# Fitting a minibinder to adenosylcobinamide kinase

How can a small protein cover greasy side chains while also satisfying the charges and exposed backbone beside them? This site on adenosylcobinamide kinase from Synechococcales presents all three to a 72-residue minibinder. Every structure and outcome here is computed, and none is measured experimentally.

Target sequence: MVAADHPEGLVLVSGPSRGGKSRWAEHLVSVCSEVTYIATSPSLPGDAAWQERLRLHRDRRPANWSLLECEGQLTAALQKAPQTHGLLIDALGGFTAAHLQTDAQEWDALQIELLTSLKQRQEPVVIVIEETGWGVVPSTAIGGLFRDRQGALAQRLASHANRSWLVVQGRALDLHALGQAVPL

Starting binder: SEEDKAIAAEIEENLQAIKQQKAEADDEDTIDVADMMLEKMEEIKPLPLKEQLEMSYKIFLQLVLHILNLDR

The two are predicted to dock like this:
């Protein structure tokens, strides 16, 4: 199967640790003339060691990409980013993790708000999604909630995606081209 | 109280999970992040238990997110 040269609409890039998902997502969004990179990880501005790690991650990306550090405020970042830019959201897990204190109703509302904002984007949006069911995600109660919410949100996003990729062992698999939708 | 015991046990669960992830790590970067999270777990000990629990969630999940996003 042949990867599209130009991503369109919502594109999901999922995979396990060390599989290449972020590099594939960067590759996809690089065809856009203007890019905003949206980082969801905690910023921790008073932690010098953490700030150095964030700086090193920033330096790996093309210098001409804009950066928004949103932590859990992903919907606000989607509204703030220029509509003429392609977006790379790295990664969905930061959004999920930031909202684990919410109850199920509040969490559903946040997901609907996110989906609404994604649908309003004119240029491609590429979302990196951490795979949480195959590995390290955790034996703790809060880890279980994280895994369950992340997986459910990823499936919900996939029902609105133009393309979904599974990236494992350095290979990107086009799930829309290779897979069949699971019956409801 | 029984609630305090349950909260304290959950905080300890998160701490042990961080230690386990450090022990299982095969890269120096993850070991360094785990050590940072262990230091933060020490820093939150003076907080009231409910606040300590909430912070321990964030500290633990920060390590989890690091591991899930290794892309080498």

Initially, the binder's third helix lies against target Ile142 and Phe146, its second helix meets target Trp50 and Arg53, and two loop aspartates pair with target Arg18. Each mutant is built from and compared with the reference, the best design so far.

## Aspartate 29 to lysine, leucine 65 to isoleucine

The binder with these changes is a weaker predicted hit than the reference. Reversing the charge at position 29 removes a salt bridge to target Arg53. In the third helix, Leu65 rests against target Gly93 and Phe146, whereas isoleucine, branched nearer the backbone, only grazes them. Either loss could matter.

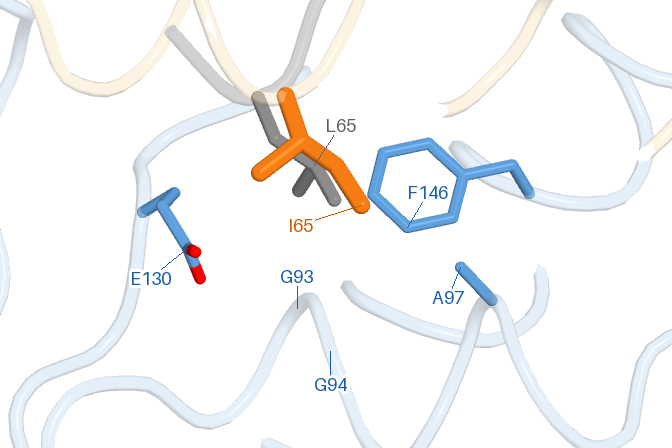
Leucine 65 to isoleucine near target Gly93 and Phe146, with the old side chain gray, the new orange and target residues blue. Throughout, dashed lines are the polar contacts of just the one model drawn; the discussion ignores those that don't recur across predictions.

## Glutamine 62 to arginine, arginine 72 to tyrosine

This pair is predicted to be unfavorable for binding. Binder Gln62 originally leans on target Trp50, while the terminal Arg72 sits near the like charge of target Arg18. Removing that repulsion sounds helpful, but the mutant cannot be placed reliably, so contacts offer no explanation.

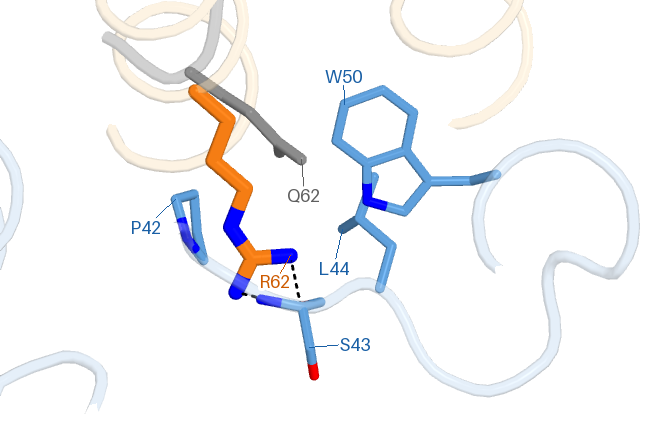
Glutamine 62 to arginine near target Leu44 and Trp50.

## Methionine 36 to lysine, glutamine 62 to lysine

Following these changes, the target is expected to be bound less well than by the reference. The binder sits differently, with Lys62 touching target Trp50 and pairing with target Asp47. Lys36, however, loses methionine's contacts with target Ala49, Trp50 and Arg53, suggesting that this patch prefers an uncharged partner.

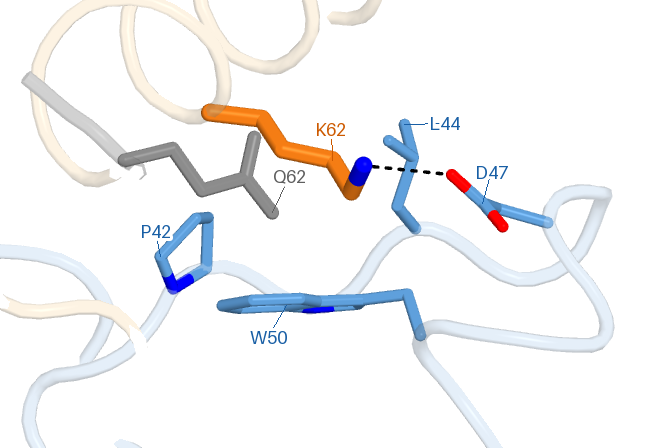
Glutamine 62 to lysine near target Leu44, Asp47 and Trp50.

## Glutamate 13 to tyrosine, lysine 58 to arginine

Prediction places this mutant far below the reference. Beforehand, Glu13 in the first helix meets target Thr140, and Lys58 in the third brushes target Gln101. A bulky ring might fit poorly beside the threonine, but no dependable arrangement emerges to check this.

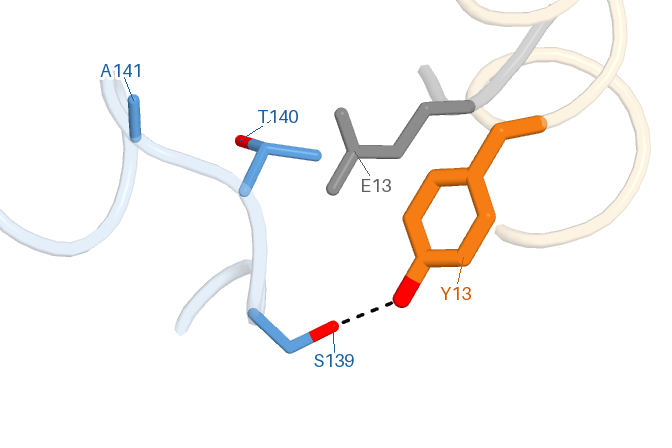
Glutamate 13 to tyrosine near target Thr140 and Ala141.

## Glutamate 10 to lysine, lysine 58 to arginine

Taken together, these changes appear to disfavor modelled binding. Position 10 loses a glancing contact with target Ala141, while Arg58 gains a salt bridge to target Glu71. Packing against target Thr140 and Phe146 is lost elsewhere, perhaps outweighing the new bridge.

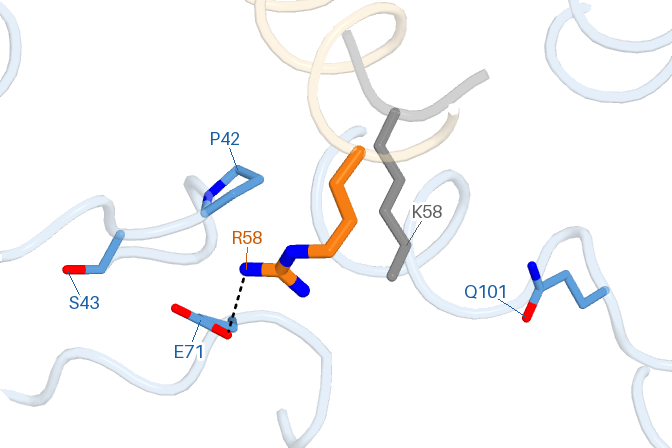
Lysine 58 to arginine near target Glu71 and Gln101.

## Glutamate 54 to arginine, tyrosine 57 to arginine

The binder with both third-helix arginines is a stronger predicted hit than the reference. Arg57 keeps tyrosine's contact with target Ile142, plausibly through its long hydrocarbon stem, while position 54 gives up a faint touch on target Gln101. Elsewhere, binder Glu13 gains a hydrogen bond to the backbone of target Ala141, and binder Gln21 settles against target Pro138. The benefit may therefore be indirect. Both changes carry forward.

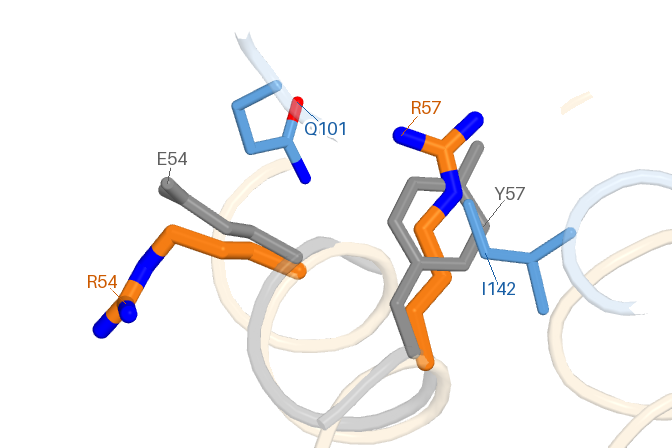
Glutamate 54 and tyrosine 57 to arginine near target Gln101 and Ile142.

## Leucine 61 to phenylalanine, aspartate 71 to serine

These changes are strongly unfavorable for predicted binding. In the reference, Leu61 nestles among target Ala97, Ile142 and Phe146, and Asp71 in the tail pairs with target Arg60. Phenylalanine may crowd its neighbors, and serine lacks the charge, but the mutant's placement is too uncertain to establish a cause.

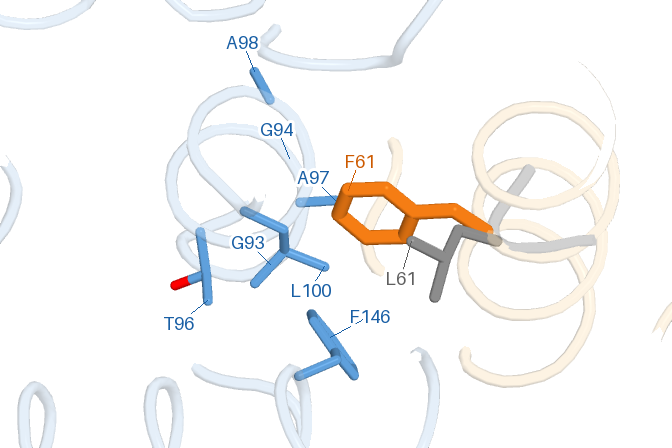
Leucine 61 to phenylalanine, overlaid on the reference pose near target Ala97 and Phe146.

## Leucine 65 to valine, arginine 72 to histidine

After these changes, the target is expected to be held less well than by the reference. Val65 still meets target Gly93 and Phe146, and position 72 remains peripheral. Binder Asn69 switches its hydrogen bond from target Glu130 to Asp90, and binder Gln21 leaves target Pro138. The shorter valine may subtly alter how the helices sit.

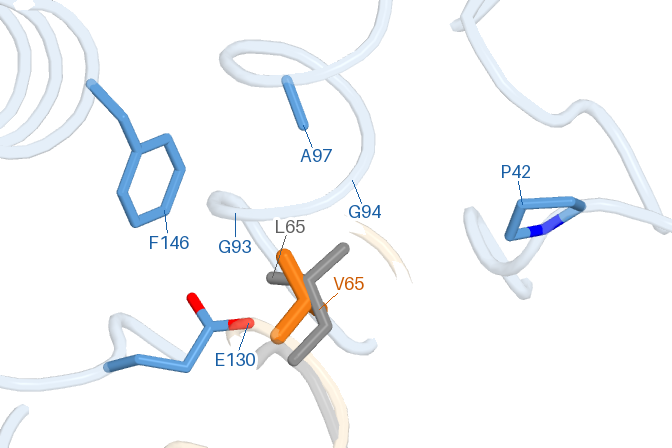
Leucine 65 to valine near target Gly93 and Phe146.

## Aspartate 27 to glutamate, leucine 68 to valine

Computed binding falls below the reference. Glu27 preserves the salt bridge to target Arg18, but neighboring binder Asp26 loses its own. Val68 retains a backbone hydrogen bond to target Lys21 yet no longer reaches target Phe146, which binder Val64 now contacts. Side-chain length may matter at either position.

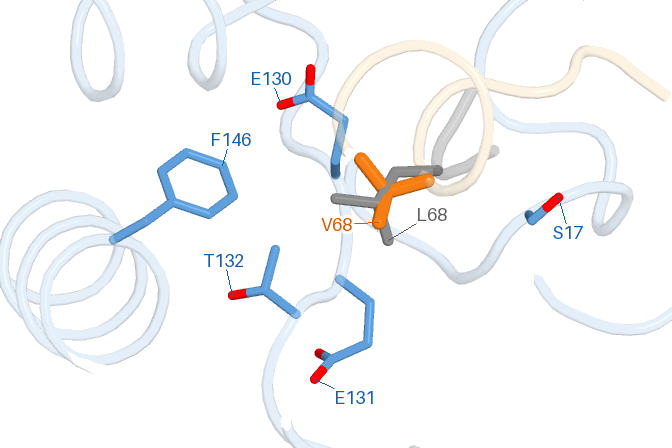
Leucine 68 to valine near target Glu130 and Phe146.

## Lysine 40 to arginine, aspartate 71 to glycine

As a pair, these changes appear neutral for predicted binding and are not kept. Both positions lose salt bridges, to target Asp47 and Arg60 respectively. In possible compensation, Arg40 rests on target Leu44, while binder Arg72 gains backbone hydrogen bonds to target Lys21 and Ser22 and a salt bridge to target Glu26. Glycine's flexibility may let the tail rearrange.

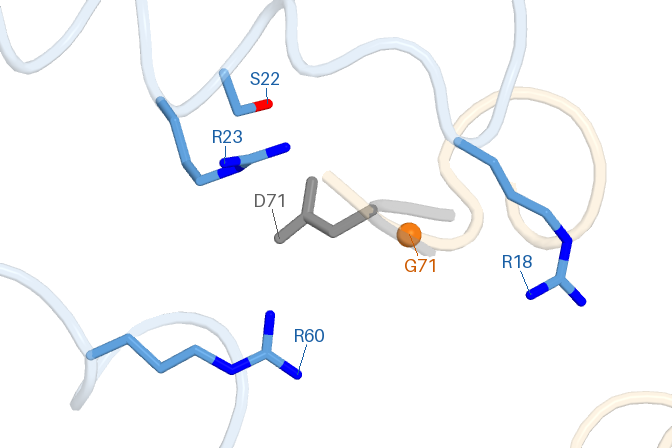
Aspartate 71 to glycine near target Arg18 and Arg60.

## Glutamate 13 to glutamine, arginine 72 to alanine

This mutant is a far weaker predicted hit than the reference. It adopts a different pose, and position 13 loses target Thr140 and the hydrogen bond to target Ala141. Since Arg72 only skims target Arg18 beforehand, suspicion falls on replacing glutamate with a weaker hydrogen-bond acceptor, though neither change is tested alone.

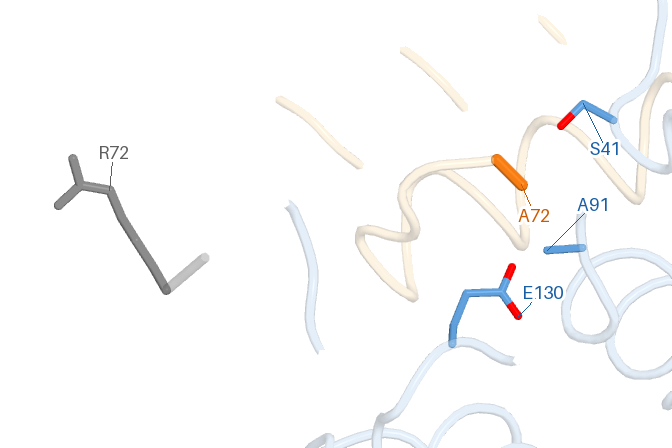
Arginine 72 to alanine near target Ser41, with the old binder overlaid on the new pose.

## Lysine 40 to arginine, glutamine 62 to tryptophan

This combination is neutral for modelled binding, so the reference stays. Arg40 maintains the salt bridge to target Asp47. Trp62 keeps target Pro42 but trades target Trp50 for Leu44. Neither the larger ring nor new tail contacts yield an evident net gain.

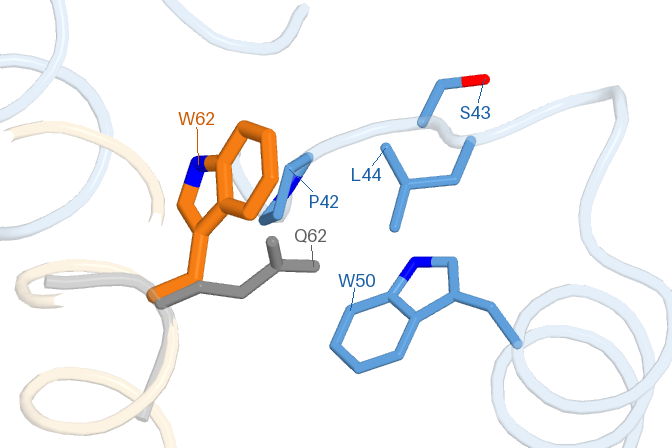
Glutamine 62 to tryptophan near target Pro42, Leu44 and Trp50.

## Alanine 17 to glycine, glutamine 21 to leucine

Following these changes, the target is predicted to be bound better than by the reference. In the first helix, Gly17 lightly touches target Pro138 and Thr140, as alanine does. Leu21 takes over glutamine's contact with that proline, and probably suits its nonpolar ring better. Farther away, binder Ile67 and Leu68 gain contact with target Val136, and binder Asp71 pairs with target Arg23. Both changes are kept, their separate contributions unknown.

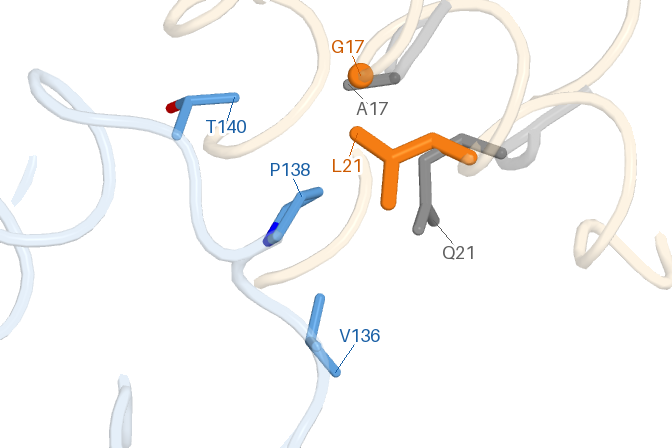
Alanine 17 to glycine and glutamine 21 to leucine near target Val136, Pro138 and Thr140.

## Lysine 40 to phenylalanine, arginine 72 to tryptophan

The computation ranks this pair far below the reference. Phe40 cannot keep the salt bridge to target Asp47, and Trp72 moves onto target Ser41. The binder shifts and loses contacts with target Val136 and Arg23, possibly to accommodate the rings.

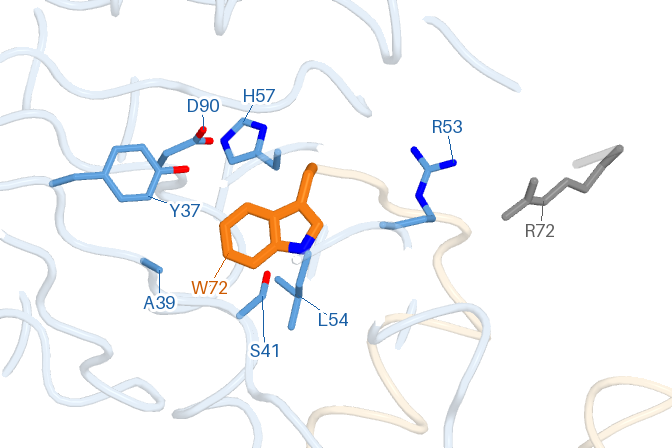
Arginine 72 to tryptophan near target Ser41, with the old binder overlaid on the new pose.

## Aspartate 29 to histidine, leucine 61 to glutamine

Together, these changes appear to disfavor predicted binding strongly. Position 29 again loses target Arg53. In a different pose, Gln61 leaves target Phe146 and hydrogen bonds to the backbones of target Thr40 and Gly94. Those polar contacts seem a poor exchange for nonpolar packing and a salt bridge.

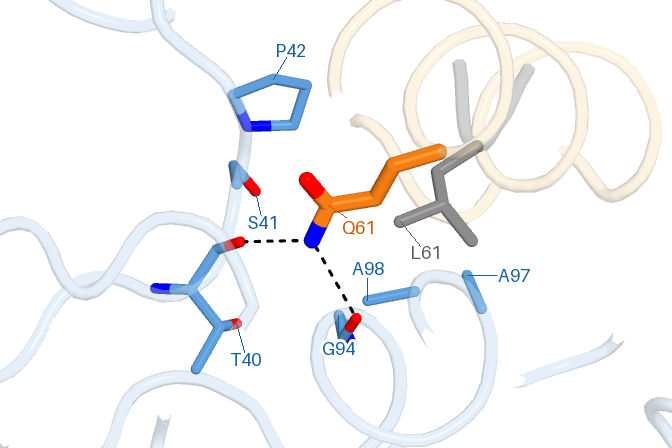
Leucine 61 to glutamine near target Thr40 and Gly94, with the old binder overlaid on the new pose.

## What this target wants

The best design combines glutamate 54 to arginine, tyrosine 57 to arginine, alanine 17 to glycine and glutamine 21 to leucine. Its predicted binding is far better than the start's, with a confidently modelled interface.

Final binder: SEEDKAIAAEIEENLQGIKQLKAEADDEDTIDVADMMLEKMEEIKPLPLKEQLRMSRKIFLQLVLHILNLDR

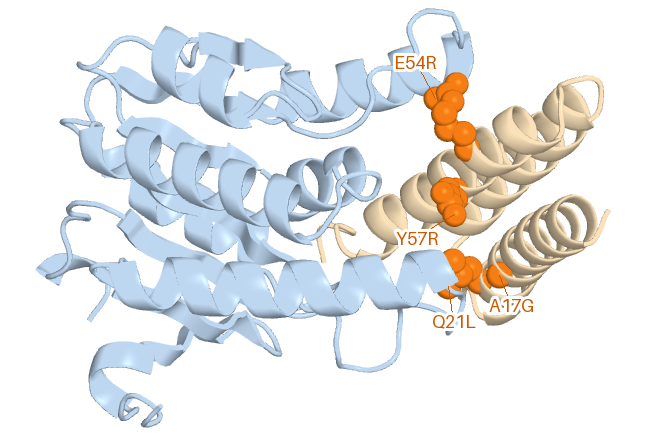
The final complex, with the target pale blue, the binder pale orange and changed side chains as orange spheres.

The predictions favor a nonpolar center: binder Leu61, Leu65 and Leu68 around target Phe146, Leu21 and Phe60 against target Pro138, and Met36 on target Trp50. Arginine at binder position 57 can cover target Ile142.

Around that center, they favor binder aspartates at 26 and 27 for target Arg18, at 29 for Arg53 and, less strictly, at 71 for Arg23 and Arg60. Binder Lys40 complements target Asp47, Glu13 accepts a target backbone hydrogen bond, and the binder's backbone at 67, 68 and 70 bonds to target Ser17, Lys21 and Arg18.

Because changes come in pairs, individual blame remains an inference. Still, the predictions discourage reshaping the central leucines, replacing the acids at 13 and 29, charging position 36 or putting a ring at 72.